Target, a (2Fe-2S) ferredoxin domain-containing protein from Actinomycetes: MSGPEVVVLLCRGCYCGTRDKHPQVDHDQQEQVLEAAADAHPGLELRVVDCLDECDRSNVAVLRRPSAPPRERDTWLGGFLTERATAALVMWAEAGGDGPLPDALAGLRFRHLPPRRRARG

Starting binder, an antibody Fv: VH: EVQLQQSGTVLARPGTSVKMSCKASGYTPPYYFIHWVKQRPGQGLEWIGSIYNSGSDINYKQKFKGKAKLTAVTSASTAYMEVNSLTNEDSAVYYCTRGRYYGIPEYWGQGTLVTVSA VL: DIQMTQTTSSLSASLGDRVTIGCRASQDIGKMLNWYQQKPDGAVRLLIYYASKLHSGVPSRFSGSGSGTHFSLTISNLEQEDIGTYFCHQGWSEPFTFGSGTKLEIK

The site lay mostly on helices, one carrying Gln29, Gln32 and Val33, another running from Glu83 and Arg84 through a largely hydrophobic stretch to Glu94 and Ala95. Beside them, a loop from Pro100 to Pro102 led into Asp103. Binder residues carry H: or L: for the heavy or light chain, numbered sequentially along each, and target residues have no prefix. All structures and outcomes here came from comparing computed models, not from measurement.

## Step 1: H:Tyr52Arg

H:Tyr52, in CDR-H2, hydrogen-bonded to Gln29 and lay against both it and Glu83. Under H:Tyr52Arg, the interaction was predicted to be strongly disfavoured, so the starting sequence remained the parent.

The variant could not be placed reliably on the target. Arginine might have paired with Glu83, but its flexible chain was probably a poor substitute for a flat ring.

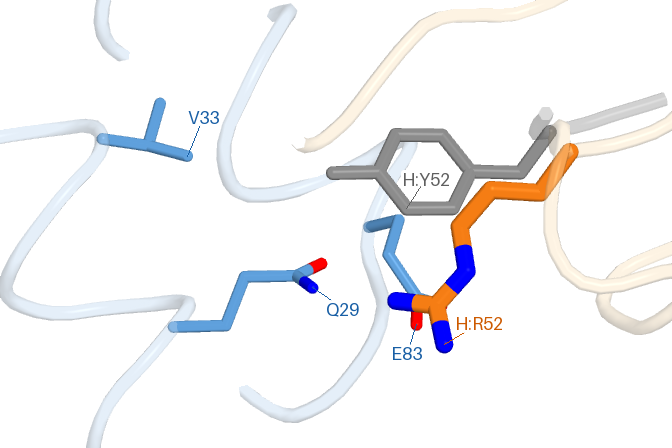
H:Tyr52Arg laid onto the parent's pose near Gln29, Val33 and Glu83, with the old side chain gray, the new one orange and target residues blue. Here and below, any dashes link polar atoms that lie close in one sampled model; the text counts only contacts that most of the models share.

## Step 2: H:Tyr101Trp

H:Tyr101, in CDR-H3, rested on Val90, Met91 and Glu94. Tryptophan here was expected to improve binding, and the variant became the parent sequence.

The new ring touched Met91 and Glu94 and added a hydrogen bond to Glu94. An aromatic that also donates to this carboxylate probably suited the mixed nonpolar and acidic surface.

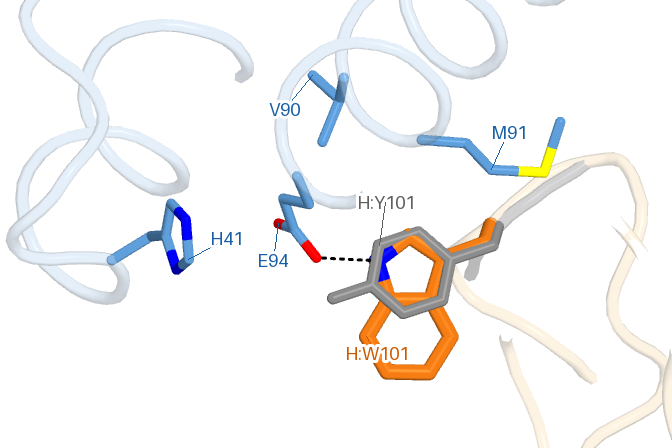
H:Tyr101Trp with His41, Val90, Met91 and Glu94.

## Step 3: H:Tyr102Phe and L:Met32Phe

H:Tyr102 leaned on Arg84, while L:Met32, in CDR-L1, touched Met91 and Trp92. Changing both to phenylalanine was a predicted gain for binding, and both mutations were carried forward.

H:Phe102 reached Ala87, Ala88 and Ala104 as well as Arg84. L:Phe32 added Ala95 and Pro102 to the old contacts, and L:Lys31 gained a hydrogen bond to the Ala95 backbone. Nonpolar rings plausibly covered this alanine-rich surface better, though neither mutation was tested alone.

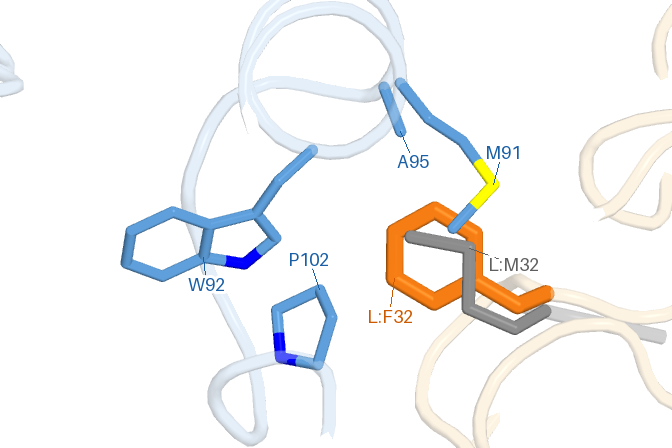
L:Met32Phe with Met91, Trp92, Ala95 and Pro102.

## Step 4: H:Ser54Asp

H:Ser54, in CDR-H2, only grazed Glu83. With aspartate there, the binder was predicted to bind far less avidly than the parent sequence, which was kept.

No dependable binding arrangement emerged. The likely cause was repulsion between the new carboxylate and Glu83, in a loop that already held H:Asp57 close to that residue.

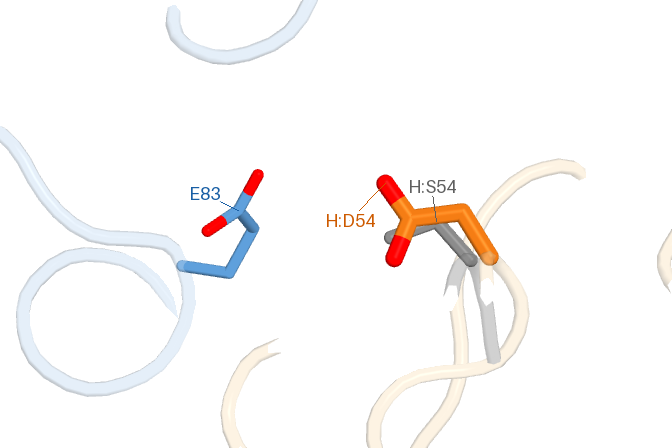
H:Ser54Asp beside Glu83.

## Step 5: H:Tyr31Leu, L:Tyr50Gly and L:Gly91Asn

H:Tyr31 touched Val33, and L:Gly91 brushed Met91. L:Tyr50 covered Met91, Glu94 and Ala95 and hydrogen-bonded to Glu94. The triple variant's computed affinity decreased sharply, and it was dropped.

H:Leu31 and L:Asn91 made much the same contacts as before, but L:Gly50 had no lasting contact. Elsewhere, H:Tyr52 and H:Ser56 lost their hydrogen bonds to Gln29 and Glu83. Removing the L:Tyr50 ring was the most obvious suspect, although the others may have contributed.

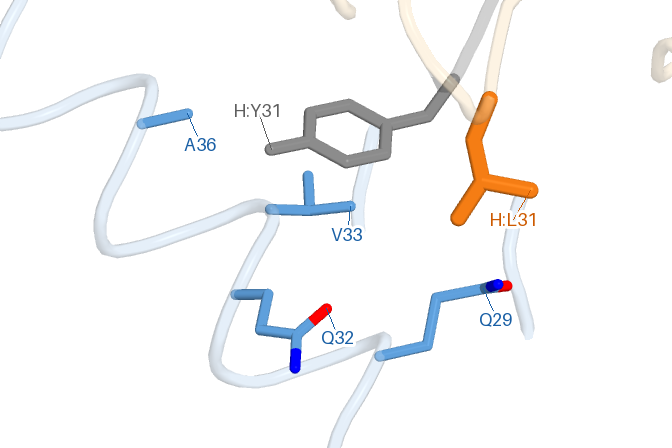
H:Tyr31Leu with Gln29, Gln32, Val33 and Ala36.

## Step 6: H:Ile104Met, L:Lys31Trp and L:Tyr50Met

H:Ile104 made no regular contact with the target. L:Lys31 touched Ala95 and hydrogen-bonded to its backbone, and L:Tyr50 sat on Met91, Glu94 and Ala95. Together, the mutations were modelled as an affinity-reducing change and were not kept.

H:Met104 stayed clear of the target, and L:Trp31 only skimmed Asp98. L:Met50 still touched Glu94 and Ala95, but no longer Met91. The hydrogen bonds from these light-chain positions to Ala95 and Glu94 were gone, suggesting that hydrophobic bulk could not replace well-placed donors.

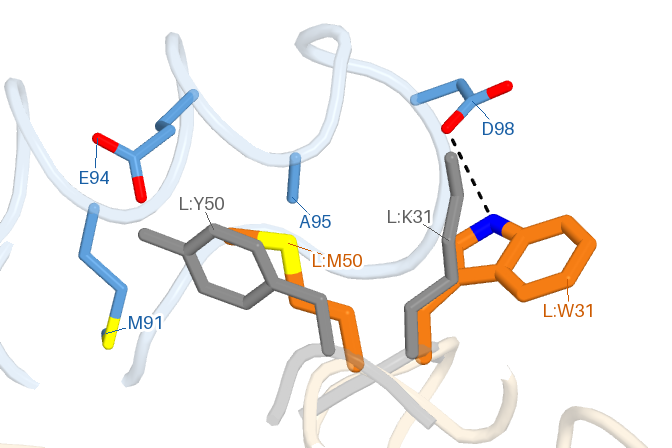
L:Tyr50Met and L:Lys31Trp with Met91, Glu94, Ala95 and Asp98.

## Step 7: H:Phe33Ala, H:Arg100Met and L:Phe32Leu

H:Phe33, in CDR-H1, lay across Glu83, Arg84 and Ala87, while H:Arg100 had no consistent contact. L:Phe32 covered Met91, Trp92, Ala95 and Pro102. Under this variant, the predicted interaction was essentially unaffected, and the parent sequence stayed.

Neither H:Ala33 nor H:Met100 engaged the target, and L:Leu32 kept only Met91. New hydrogen bonds from H:Ser54 to Glu83 and from L:Lys53 to the Glu94 backbone may have compensated. Other contacts disappeared too, however, so the contacts did not fully explain the result.

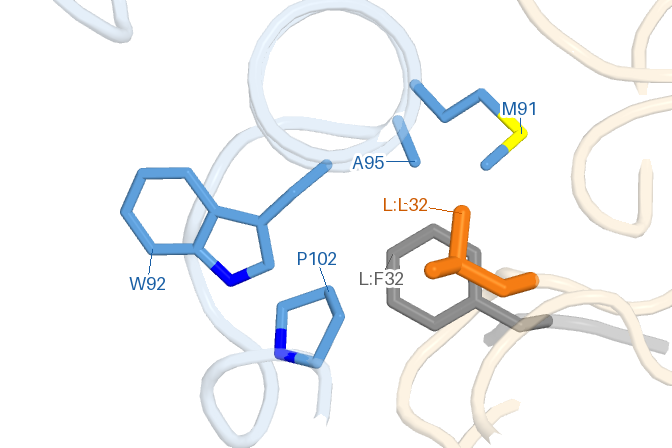
L:Phe32Leu with Met91, Trp92, Ala95 and Pro102.

## Step 8: H:Phe33Arg and L:Phe32Leu

The same phenylalanines were changed again, H:Phe33 beside Glu83, Arg84 and Ala87, and L:Phe32 on the patch around Met91. This pair was expected to weaken binding and was discarded.

The binder adopted a different pose, in which H:Arg33 formed a salt bridge with Asp103 and L:Leu32 came away from the target. Since the leucine was tolerated in step 7, albeit with other partners, suspicion fell on placing a positive charge near Arg84.

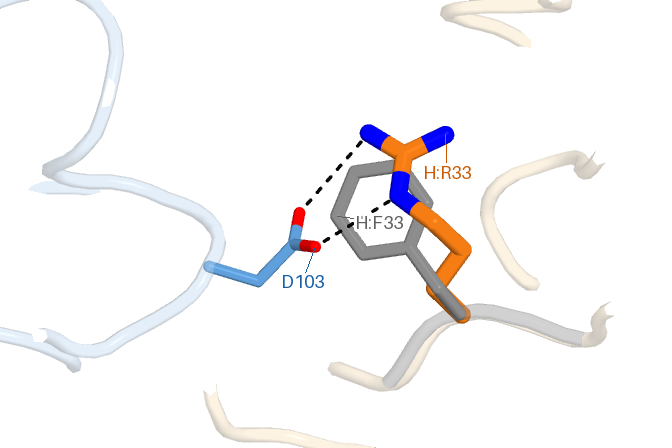
H:Phe33Arg with Asp103, the parent binder laid onto the new pose.

## Step 9: H:Ser56Asn, H:Gly103Glu and L:Lys31Tyr

H:Ser56 hydrogen-bonded to Glu83, H:Gly103 lightly touched Met91, and L:Lys31 held the Ala95 backbone. The combination was a large predicted loss for binding, leaving the parent unchanged.

The model gave no trustworthy complex to inspect. Glutamate may have crowded a charge against Met91, or tyrosine may have failed to replace the lysine's hydrogen bond, but the effects could not be separated.

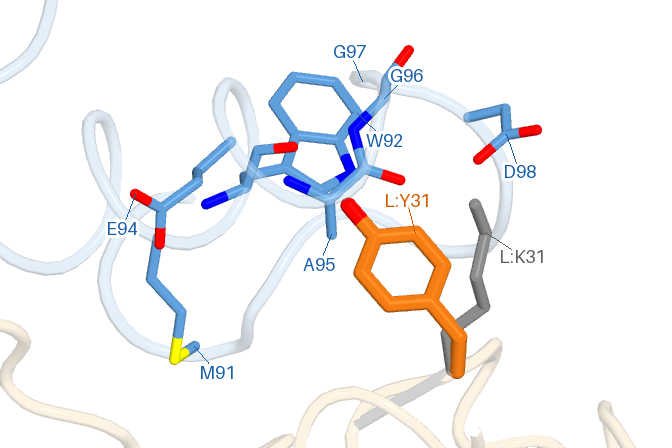
L:Lys31Tyr laid onto the parent's pose, near Met91, Trp92 and Glu94 through Asp98.

## Step 10: H:Phe33Thr, H:Ser54Gly and H:Phe102Ser

H:Phe33 and H:Phe102 both contacted Arg84 and Ala87, the former also reaching Glu83 and the latter Ala88 and Ala104. H:Ser54 sat at the fringe of Glu83. This variant was predicted to bind much less avidly than the parent sequence and was set aside.

H:Thr33 and H:Gly54 made no stable contact, and H:Ser102 touched Met91 instead. The light chain also lost contacts with Pro100. Given step 7's tolerance of a small residue at H:33, removing the H:Phe102 ring, or both rings together, was the likelier problem.

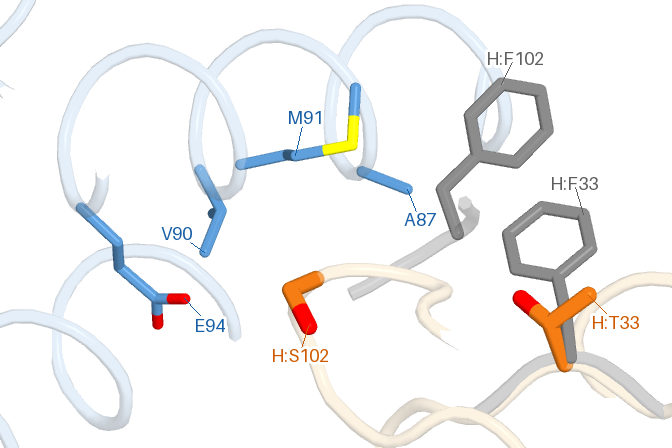
H:Phe102Ser and H:Phe33Thr with Ala87, Val90, Met91 and Glu94, the parent binder laid onto the new pose.

## Step 11: H:Asp57Pro

H:Asp57 nestled against Glu83 and Arg84 and hydrogen-bonded to their backbone, despite sharing Glu83's charge. With proline, predicted affinity fell steeply, and the aspartate stayed.

The variant's position on the target was uncertain. Proline removed a carboxylate able to accept hydrogen bonds at the start of the helix and may have distorted CDR-H2, probably outweighing any relief of repulsion.

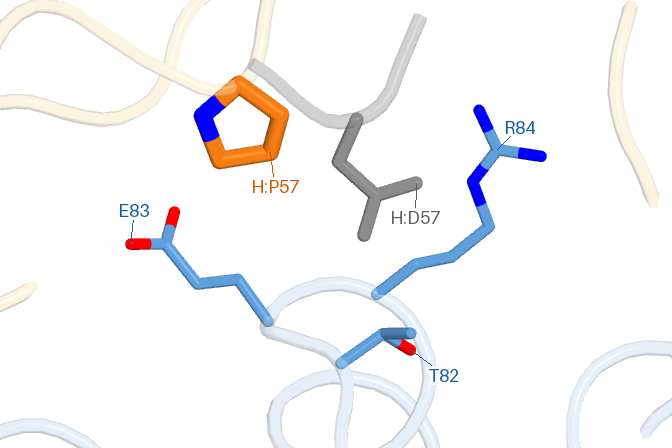
H:Asp57Pro with Thr82, Glu83 and Arg84.

## Step 12: H:Phe102Tyr and L:Gly30Leu

H:Phe102 lay among Arg84, Ala87, Ala88 and Ala104, while L:Gly30 just reached Pro100. The pair was computed to be a strongly affinity-reducing change and was not adopted.

H:Tyr102 touched only Arg84, as it had before step 3, perhaps because its hydroxyl fitted poorly among the alanines. L:Leu30 pressed on Pro100, but neighbouring L:Lys31, L:Phe32 and L:Trp92 all lost contacts. The added bulk may therefore have displaced the light-chain loops as well.

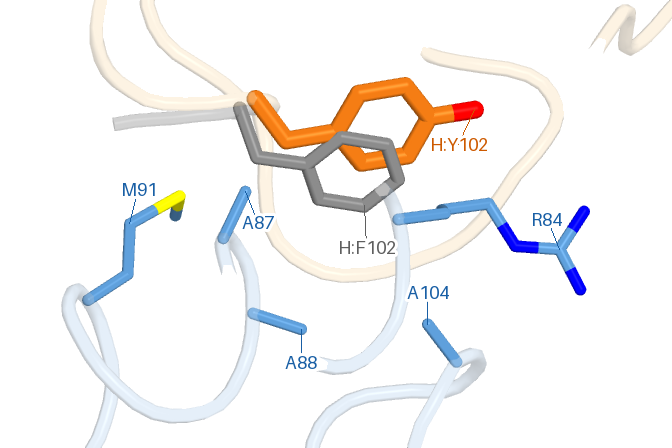
H:Phe102Tyr with Arg84, Ala87, Ala88, Met91 and Ala104.

## Step 13: H:Ser56Asn, H:Trp101Tyr and L:Trp92Ile

H:Ser56 hydrogen-bonded to Glu83, and H:Trp101 touched Ala37, Val90 and Glu94, hydrogen-bonding to the last. L:Trp92, in CDR-L3, lay along Pro100, Leu101 and Pro102, with hydrogen bonds to the backbone of Pro100, Leu101 and Asp103. Under this variant, the interaction was predicted to be favoured, and it became the parent sequence.

H:Asn56 kept the bond to Glu83. The restored H:Tyr101 now hydrogen-bonded to His41 and Glu94 while resting on Val90 and Met91. L:Ile92 gave up the bonds to Pro100 and Leu101 but retained the loop packing and the main-chain bond to Asp103. No mutation could be credited alone, but tyrosine's new bonds suggested that the best ring at H:101 depended on its surroundings.

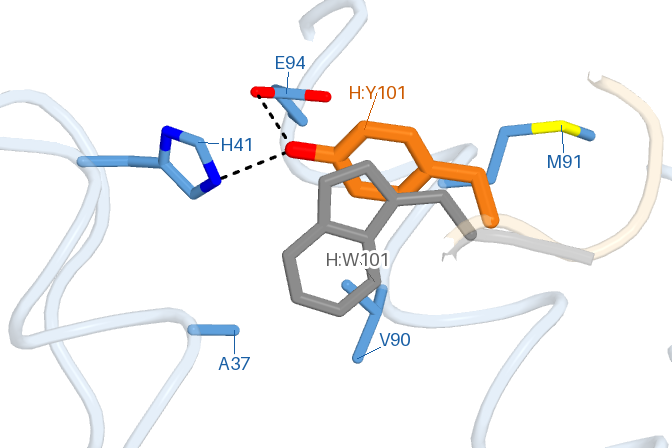
H:Trp101Tyr with Ala37, His41, Val90, Met91 and Glu94.

## Step 14: H:Asn59Asp and L:Ile92Phe

H:Asn59 made only glancing contact with Arg84, while L:Ile92 lined the Pro100 loop and paired its backbone with Asp103. These mutations were expected to weaken binding, and neither was kept.

H:Asp59 formed no salt bridge with Arg84. L:Phe92 still lay on the loop but lost the main-chain bond, and H:Tyr52 and H:Asn56 lost their hydrogen bonds too. The binder may have shifted, though size alone seemed an unlikely cause, since the larger tryptophan had kept the Asp103 bond.

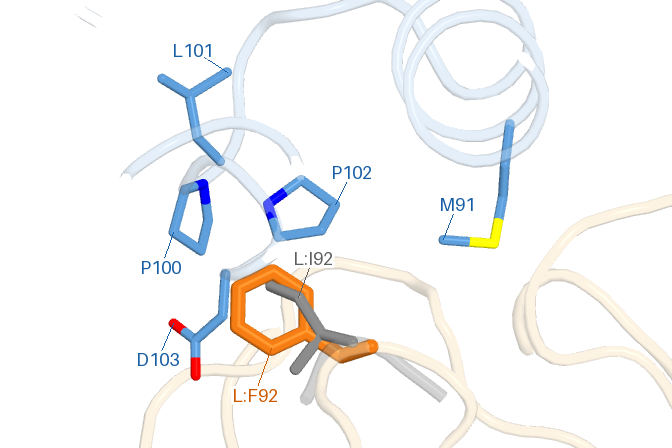
L:Ile92Phe with Met91, Pro100, Leu101, Pro102 and Asp103.

## Step 15: H:Tyr31Gly and L:Ile29Val

H:Tyr31 rested on Gln29 and Val33 and hydrogen-bonded to Gln32, while L:Ile29 grazed Pro100. The pair was roughly binding-neutral in the predictions, so the parent stood.

H:Gly31 retained only faint contact, and L:Val29 behaved like the isoleucine. Neighbouring H:Pro30 gained a backbone hydrogen bond to Gln29 and touched Ala36, which may have offset the missing ring.

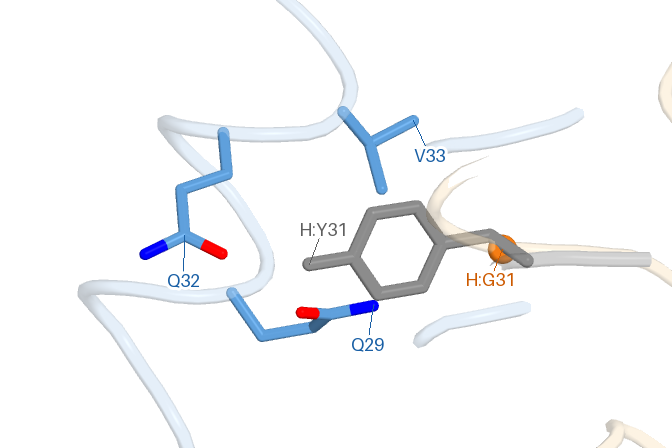
H:Tyr31Gly with Gln29, Gln32 and Val33.

## Step 16: H:Tyr31Phe

This mutation removed only the hydroxyl from H:Tyr31, the residue facing Gln29, Gln32 and Val33. The variant was predicted to bind about as avidly as the parent sequence, which was retained.

H:Phe31 touched the same residues without the hydrogen bond to Gln32. That bond probably contributed little, as is common when water can take a partner's place.

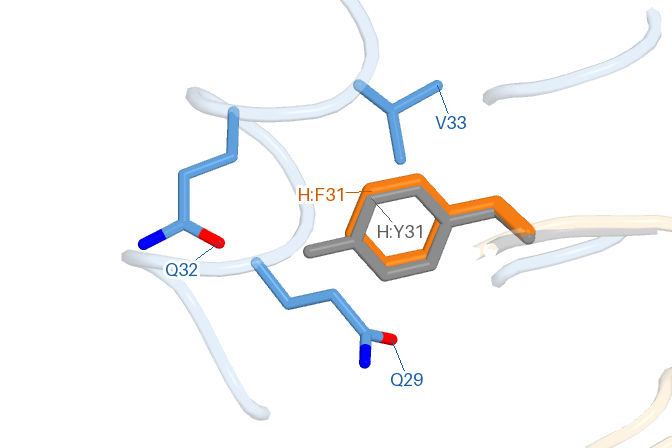
H:Tyr31Phe with Gln29, Gln32 and Val33.

## The final design

The best design came from step 13: VH: EVQLQQSGTVLARPGTSVKMSCKASGYTPPYYFIHWVKQRPGQGLEWIGSIYNSGNDINYKQKFKGKAKLTAVTSASTAYMEVNSLTNEDSAVYYCTRGRYFGIPEYWGQGTLVTVSA VL: DIQMTQTTSSLSASLGDRVTIGCRASQDIGKFLNWYQQKPDGAVRLLIYYASKLHSGVPSRFSGSGSGTHFSLTISNLEQEDIGTYFCHQGISEPFTFGSGTKLEIK

It differed from the start by H:Ser56Asn, H:Tyr102Phe, L:Met32Phe and L:Trp92Ile, with H:101 back at tyrosine. Its interface was modelled with confidence, and its predicted binding was far better than that of the start.

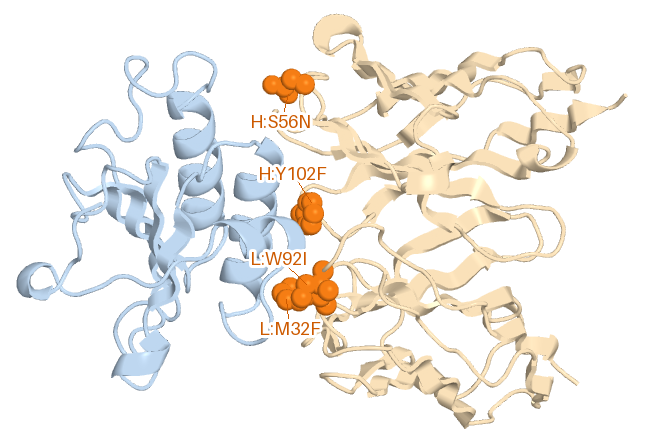
The whole final complex, with the target pale blue, the binder pale orange and side chains that differ from the start as orange spheres.

## What this target wants

The predictions favoured nonpolar rings over the hydrophobic middle of the site: phenylalanine at H:102 against Arg84 and the nearby alanines, and at L:32 against Met91 and Trp92. Around Glu94 and Ala95, they favoured hydrogen-bond donors, with tyrosine or tryptophan at H:101, tyrosine at L:50 and lysine at L:31. At L:92, isoleucine sufficed to line the proline loop while keeping the backbone bond to Asp103. Several of these preferences rested on mutations made together.

Near Glu83 and Arg84, the models favoured keeping H:Tyr52, H:Asp57 and a small polar residue at H:56, while L:Glu94 supplied a salt bridge to Arg84. H:31 was forgiving, and H:33 tolerated alanine in one combination.

The clearest things to avoid, each a large predicted loss on its own, were arginine at H:52, aspartate at H:54 and proline at H:57. With less certainty, the predictions also argued against arginine at H:33, bulk at L:30 or H:103, and removing the rings at H:102 or L:50.